# Side-chain substitutions in a minibinder against a nucleotidyltransferase family protein

The target was a nucleotidyltransferase family protein from Pseudomonadota.

Target sequence: MVGSSDQLMAALRAVRSLGLSSWCIGAGVIRSLVWDSLHGFQEPSPVADIDVAYFDAGASLELDARLGNQLSSLLGGLDWEVTNQARVHEWLVNASGQAFPPLISLEDGLATWPEFATCVGVYLDAYDSLKVIAPYGLDDLFELRIRHNPRRVSVATFMDRVRSKRFDKRWPGVTICSP

Starting binder sequence: MSREERRRALRTGLDEVRAALDNGTASSERVMISLLELFLAYMASGDDDDEDLREFRELYRRAAAQR

A model of the two together, with the target as the first chain:
Amino acid sequence: MVGSSDQLMAALRAVRSLGLSSWCIGAGVIRSLVWDSLHGFQEPSPVADIDVAYFDAGASLELDARLGNQLSSLLGGLDWEVTNQARVHEWLVNASGQAFPPLISLEDGLATWPEFATCVGVYLDAYDSLKVIAPYGLDDLFELRIRHNPRRVSVATFMDRVRSKRFDKRWPGVTICSP
Amino acid sequence: MSREERRRALRTGLDEVRAALDNGTASSERVMISLLELFLAYMASGDDDDEDLREFRELYRRAAAQR
Repeated sequence: MVGSSDQLMAALRAVRSLGLSSWCIGAGVIRSLVWDSLHGFQEPSPVADIDVAYFDAGASLELDARLGNQLSSLLGGLDWEVTNQARVHEWLVNASGQAFPPLISLEDGLATWPEFATCVGVYLDAYDSLKVIAPYGLDDLFELRIRHNPRRVSVATFMDRVRSKRFDKRWPGVTICSP
Repeated sequence: MSREERRRALRTGLDEVRAALDNGTASSERVMISLLELFLAYMASGDDDDEDLREFRELYRRAAAQR
């Protein structure tokens, strides 16, 4: 479970050890850590689901699963999901069955995520410095807004996520913005 | 990293952000990114020092207001 800076840093060091050149840990854990703090929660809302995004046009599709298995061996007790953003267009389709255009970078991949507050990633450089990637800035994250990013996710899918994730029940200060 | 080392690194980072705001040497967006980086690295779910959290919130509000 990740619910603290120390646990996040451990997860980041595990991912860095894989030797990927362009990678980050994605939004859900970041949103949870920030929103717990802004609500003054003393007990963290620990996150077990860790999304790792990377960008390597030359990597095989099988690498995602192998990296997930390596991470589970390096740091157990987390549900690692690893996704090569450079190849999502080869298997992801819209509601009409049409493929999306290829993404051009890791940041471009983050820019497609369902809510603007979700479009945030963190990585660790060689000097243990934590770095943030935020293609739309941090306004929605710091202002507690769940607002639909229409880049790739339909209104219907966004509304299903709001219902299932229950953002405003977990964090009462969060506003669900109308798409 | 020890608790003391973490607190020192956080204090240094917050001082640098405050200086950048005071001197106008960083954009509001750069400041907000730096604040999130400091928070995630040092403060999440383990912050025992109310003064540091209060300064973090003050600097965030200042950066947001300057846009």

All structures and effects on binding described here were predicted by a model, and none was measured.

## Trial 1

With E37S, F56E and Y60F, predicted affinity was severely compromised relative to the starting binder, which remained the parent sequence. In the parent, E37 of helix 2 had hydrogen-bonded to the backbone of target V132. On helix 3, F56 and Y60 had rested against target F142, and Y60 had hydrogen-bonded to target E143. The variant could not be placed reliably, perhaps partly because a charge had replaced a ring at a nonpolar contact.

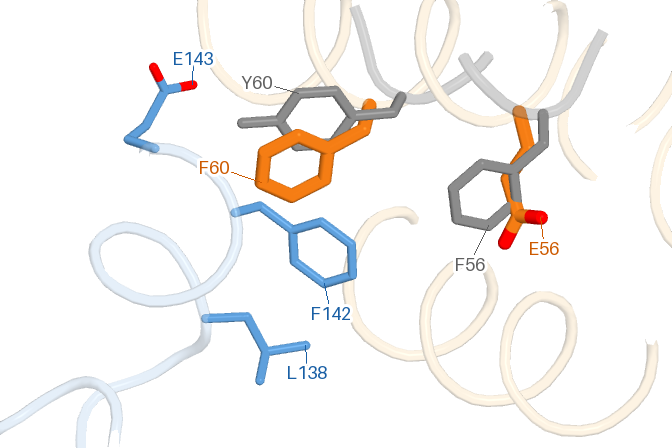
Y60F and F56E near target L138, F142 and E143, with old side chains gray, new ones orange and target residues blue. Only one of the repeated predictions is pictured each time, with dashes for its possible hydrogen bonds; the discussion ignores those that don't recur across predictions.

## Trial 2

The binder with R6Q, I33M and E37Y was a far weaker predicted hit than the parent sequence. R6 of helix 1 had formed a salt bridge with target D6, which neutral glutamine cannot do, while I33 of helix 2 had lain against target V132 and L138. No dependable complex emerged, so the new contacts were unknown.

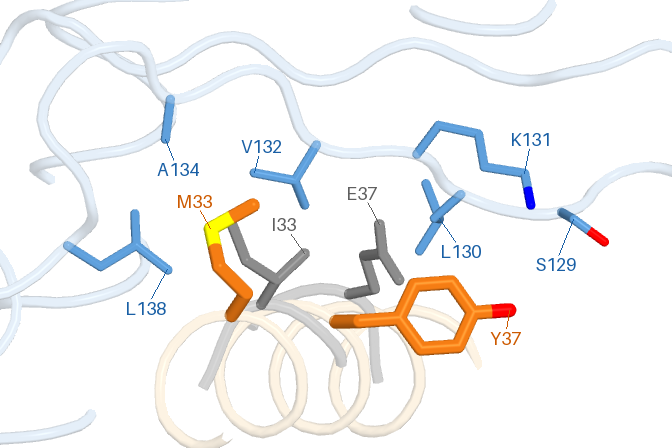
E37Y and I33M near target L130, K131, V132 and L138.

## Trial 3

For F39N, D48A and A64K, the model expected binding to rise, and all three entered the parent sequence. F39 of helix 2 had covered target L33, V34 and S37; the smaller asparagine kept the V34 contact and hydrogen-bonded to S37. On helix 3, K64 reached target E143 to form a salt bridge where alanine had lacked a partner. Loop position 48 made no lasting contact in either form. The new polar pairings plausibly helped, although neither was tested alone.

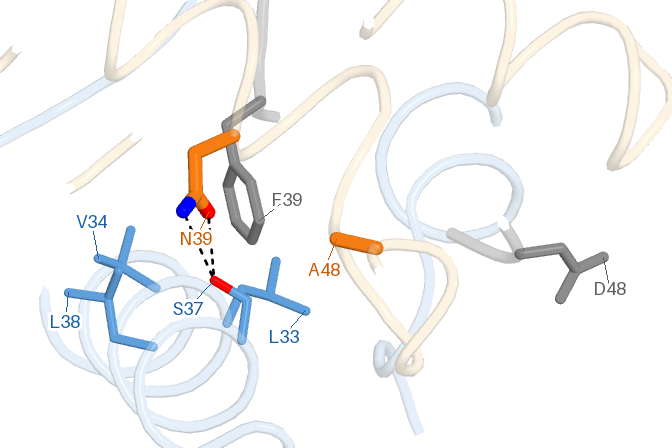
F39N and D48A, shown with target L33, V34, S37 and L38.

## Trial 4

Predicted affinity with M32K, N39F and L53I was compromised. M32 of helix 2 had only grazed target L138, D139 and F142, whereas lysine formed a salt bridge with D139. The restored F39 regained target L33 but gave up the hydrogen bond to S37, and position 53 of helix 3 lost its faint contacts. The result was consistent with a preference for asparagine at 39, without isolating it.

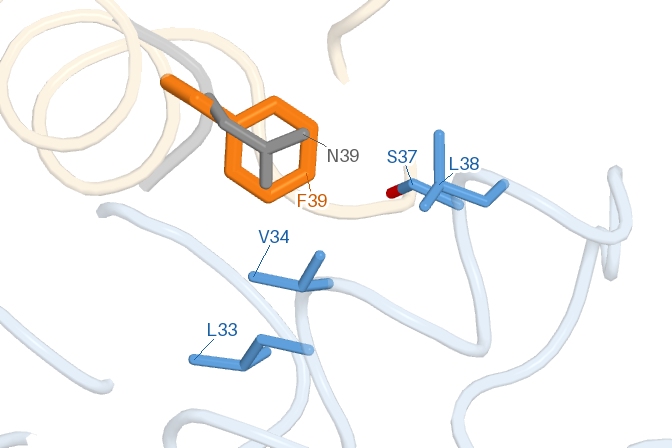
N39F near target L33, V34, S37 and L38.

## Trial 5

The binder with L36T and E37M was predicted to be a much weaker hit than the parent sequence. L36 of helix 2 had spanned target V132, L138 and F142, but the shorter, more polar threonine reached only F142. M37 settled against target L130, which glutamate had merely brushed. Poorer coverage of the hydrophobic patch by residue 36 was the likelier cause.

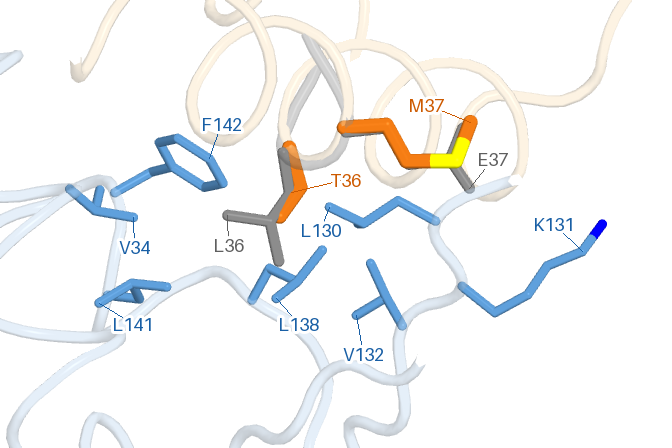
L36T and E37M near target L130, V132, L138 and F142.

## Trial 6

For A41K, S45G and R67D, the model expected binding to hold, and the parent sequence was retained. K41 of helix 2 kept the backbone hydrogen bond to target S5 and added contacts with M9 and L130, while loop residue 45 stayed marginal. The terminal D67 lost arginine's salt bridge to target D139, but binder K64 switched from target E143 to D139, which may have compensated.

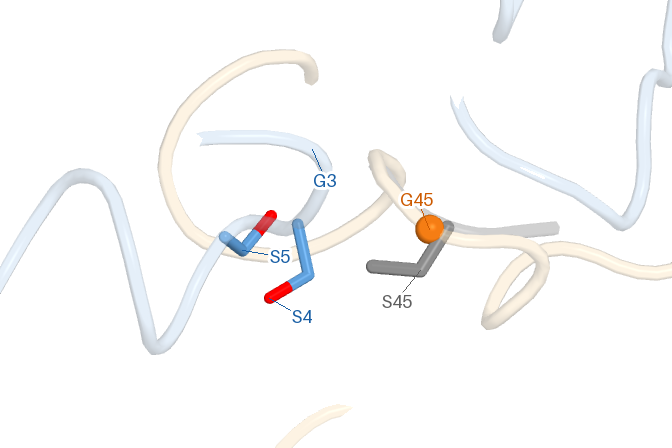
S45G near target G3, S4 and S5.

## Trial 7

With A41N and L53F, computed affinity was reduced. N41 preserved the hydrogen bond to target S5, a backbone interaction that needed no polar side chain. F53 leaned on target S37, where leucine had made only glancing contact. Meanwhile, binder N39 lost target V34 and binder L40 lost target I30, suggesting that added bulk had disturbed the seating of helix 2.

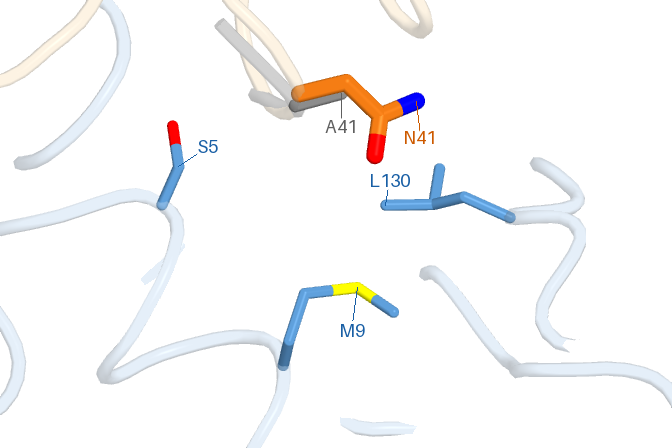
A41N near target S5, M9 and L130.

## Trial 8

The binder with R6E and L53F was a weaker modelled hit than the parent sequence. Charge reversal at position 6 removed the salt bridge to target D6. F53 again met target S37, and binder N39 again parted from target V34. The recurrence cast suspicion on the phenylalanine, though the lost salt bridge could also have contributed.

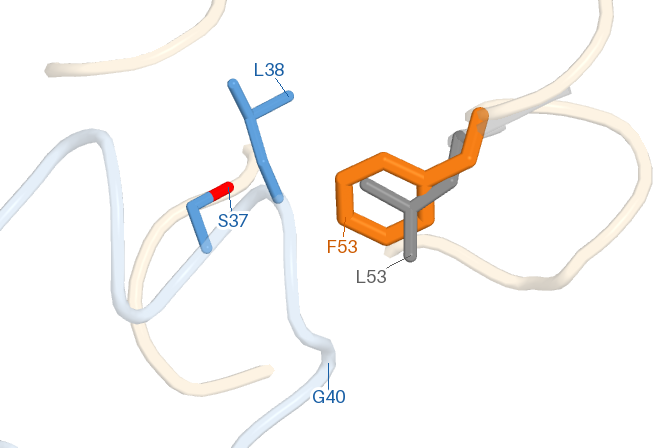
L53F near target S37, L38 and G40.

## Trial 9

For L53I and R57Y, the model expected binding to rise, and both helix 3 substitutions were carried into the parent sequence. R57 had hydrogen-bonded to the backbone of target L38. Tyrosine instead lay against L38 and hydrogen-bonded to the backbone of target F142, a suitable pairing for a nonpolar ring with a polar tip. I53 remained as peripheral as leucine. The contacts thus pointed toward Y57, but the two effects were not separated.

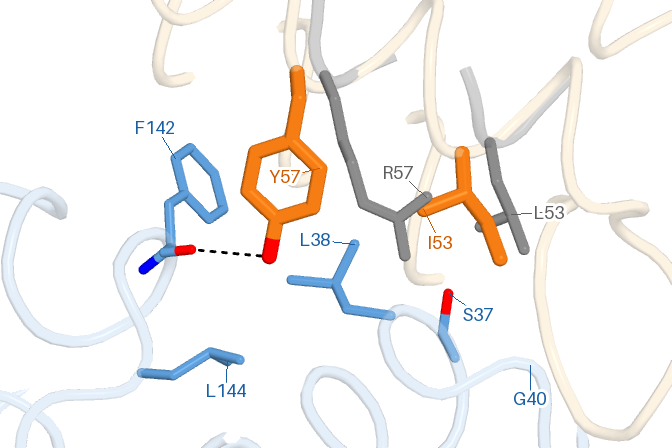
L53I and R57Y near target S37, L38, G40 and F142.

## Trial 10

Predicted affinity with L35V and A41R was compromised relative to the new parent sequence. V35 of helix 2 still touched target F142. R41 reached target M9 and the backbone of D128 but lost the backbone hydrogen bond to S5, while binder L40 lost target L130. New contacts at the rim apparently failed to make up for those displaced.

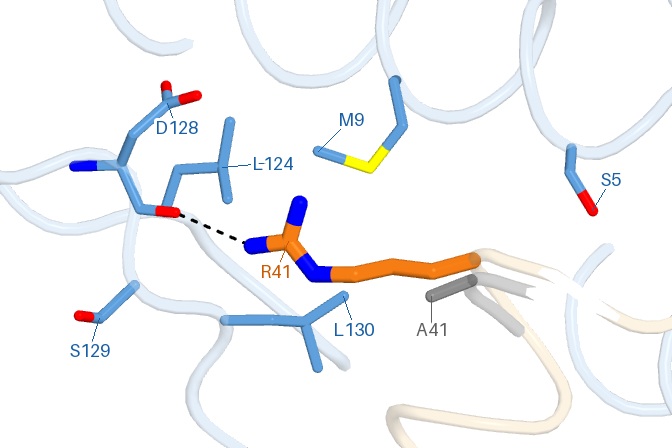
A41R near target S5, M9, D128 and L130.

## Trial 11

The binder with L40V and Y57F was a weaker predicted hit than the parent sequence. L40 of helix 2 had nestled among target L8, L33 and L130; the shorter valine lost L33, though its backbone gained a hydrogen bond to target S5. F57 kept target L38 but had no hydroxyl for the F142 backbone. Either loss could have mattered.

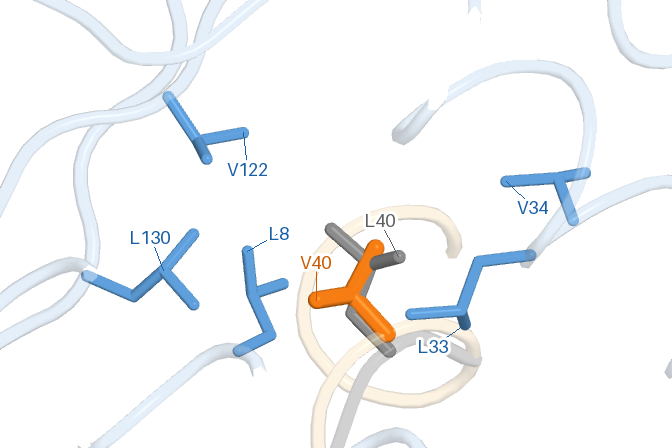
L40V near target L8, L33 and L130.

## Trial 12

For R30E and Y57L, binding was expected to hold, and the parent sequence stayed unchanged. Position 30 of helix 2 had no persistent target contact with either charge. L57 retained target L38 without bonding to the F142 backbone. That hydrogen bond therefore seemed dispensable, which indirectly implicated L40V in the preceding trial.

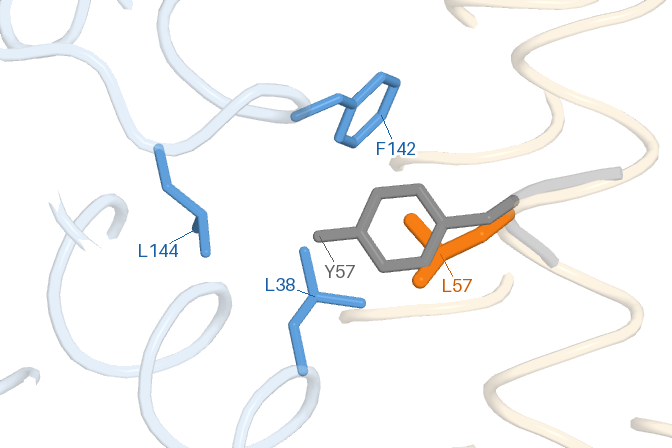
Y57L near target L38, F142 and L144.

## Trial 13

With E37K, N39Q and F56E, modelled affinity was severely compromised. K37 gained contacts at target L130 and V132, while the longer amide of Q39 touched target V34 and L38 but missed the hydrogen bond to S37. E56 scarcely reached target L38 and F142, which phenylalanine had covered. As in trial 1, a carboxylate seemed ill suited to this nonpolar surface.

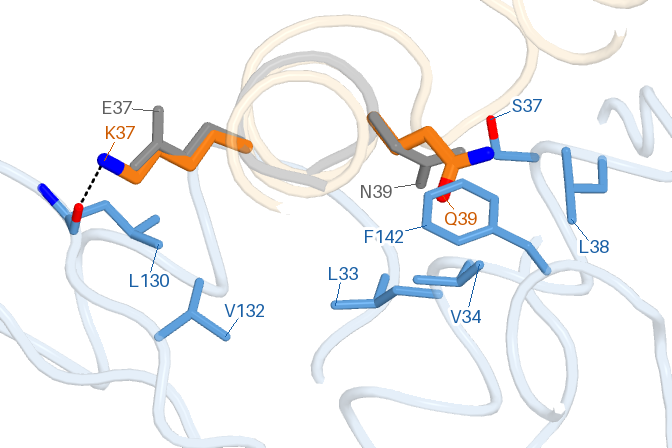
N39Q and E37K near target V34, S37, L38, L130 and V132.

## Trial 14

The binder with L36A and N39L was a far weaker computed hit than the parent sequence. A36 no longer reached target V132, and L39, whose side chain cannot hydrogen-bond, left target V34 and S37 for F142. The binder shifted, drawing its M32 and L35 away from target F142. The original pair had probably helped hold helix 2 in register.

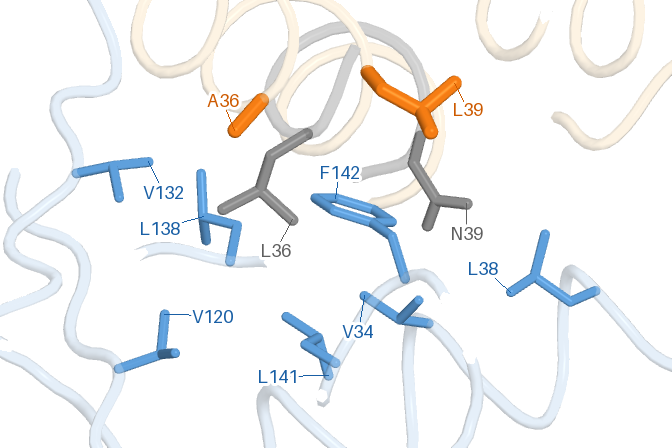
L36A and N39L near target V34, V132, L138 and F142.

## Trial 15

For L35A and K64R, the model expected binding to fall sharply. A35 lost leucine's contact with target F142, whereas R64 formed salt bridges with target D139 and E143 but approached the like charge of target R145. The binder moved again, and its N39 lost target V34 and S37. Extra charge pairing appeared a poor substitute for hydrophobic fit.

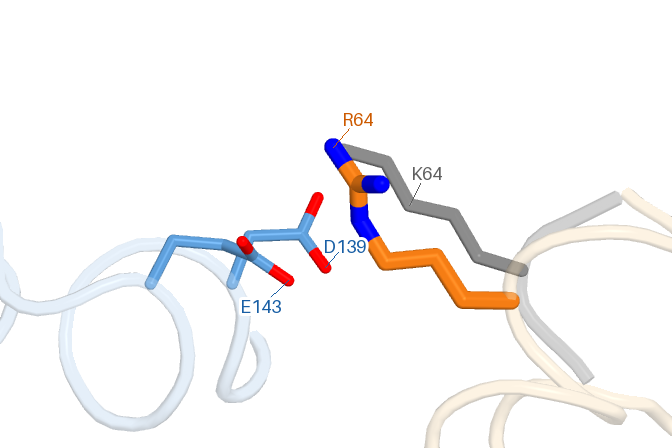
K64R near target D139 and E143.

## Trial 16

Predicted affinity with I33V and L40E was greatly reduced. V33 maintained isoleucine's contact with target V132. E40 gained a backbone hydrogen bond to target S5 and stayed beside L8 and L33, but lost L130. The likely penalty was that of stripping water from a carboxylate to lodge it among leucines.

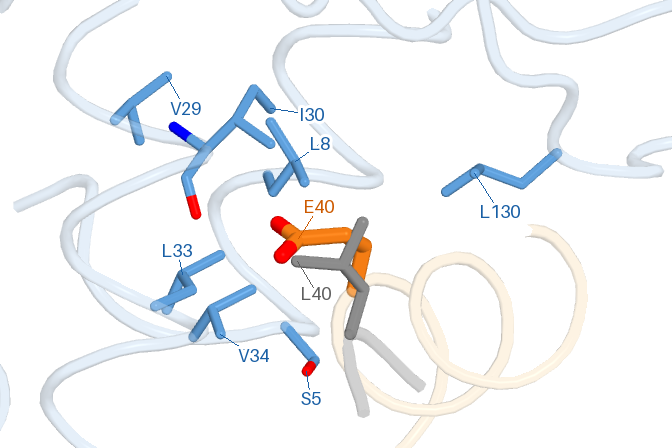
L40E near target S5, L8, L33 and L130.

## Trial 17

The binder with L40F and Y60K was predicted to be a much weaker hit than the parent sequence. Y60 had rested on target F142 and E143 and hydrogen-bonded to D139 and E143. The model found no trustworthy arrangement for the variant, so crowding of the target's leucines by F40 and loss of the ring at 60 both remained conjectural causes.

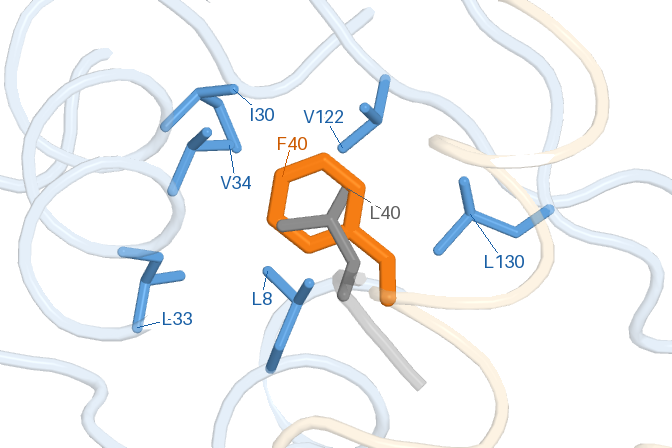
L40F near target L8, I30, L33 and L130.

## Trial 18

For M43Y, Y57M and K64Y, the model expected binding to fall steeply. At the end of helix 2, Y43 lay against target S37 but lost the backbone hydrogen bond to it. M57 kept only target L38, and Y64 exchanged the salt bridge with target E143 for simple contact with D139. Binder Y60 also lost its hydrogen bond to D139. Since leucine had been tolerated at 57, the changes at 43 and 64 were the stronger suspects.

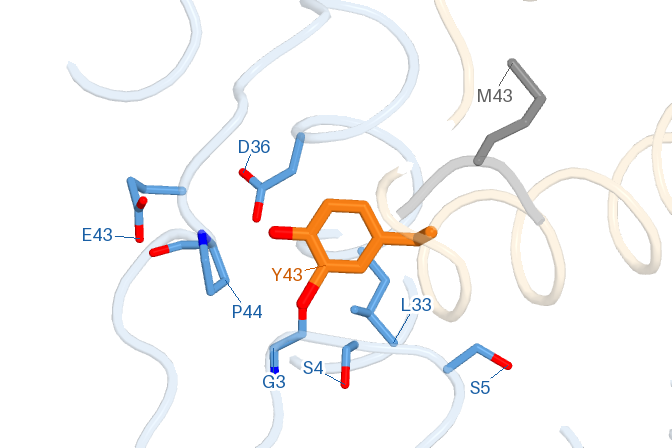
M43Y near target S5, L33, D36 and P44.

## What the predictions favored

The best design was the parent sequence established in trial 9. It carried F39N, D48A, L53I, R57Y and A64K, had a confidently modelled interface, and was predicted to bind far better than the starting binder.

Final binder sequence: MSREERRRALRTGLDEVRAALDNGTASSERVMISLLELNLAYMASGDADDEDIREFYELYRRAKAQR

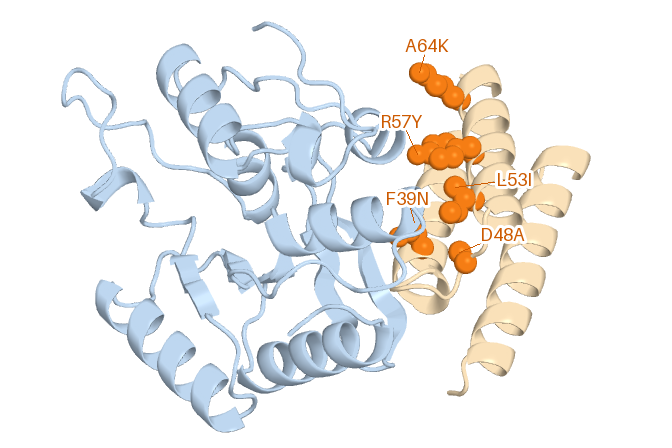
The final complex, with the target pale blue, the binder pale orange and side chains that differ from the start as orange spheres.

Because substitutions were always combined, preferences at single positions remained inferences. The predictions favored a hydrophobic center, with binder L40 among target L8, L33 and L130, binder L36 across target V132, L138 and F142, and binder L35, F56 and Y60 gathered around F142.

Around that center, they favored a short amide at binder position 39 for target S37, tyrosine or leucine at 57 for target L38, and tyrosine at 60 with lysine at 64 for the acidic edge formed by target D139 and E143. Larger side chains offered no evident advantage over alanine at 41.

The changes to avoid, by these predictions, were shortening the binder's leucines at 35, 36 or 40, placing a carboxylate at 40 or 56, and introducing phenylalanine at 40 or 53. Added peripheral contacts did not rescue designs whose hydrophobic center had been eroded.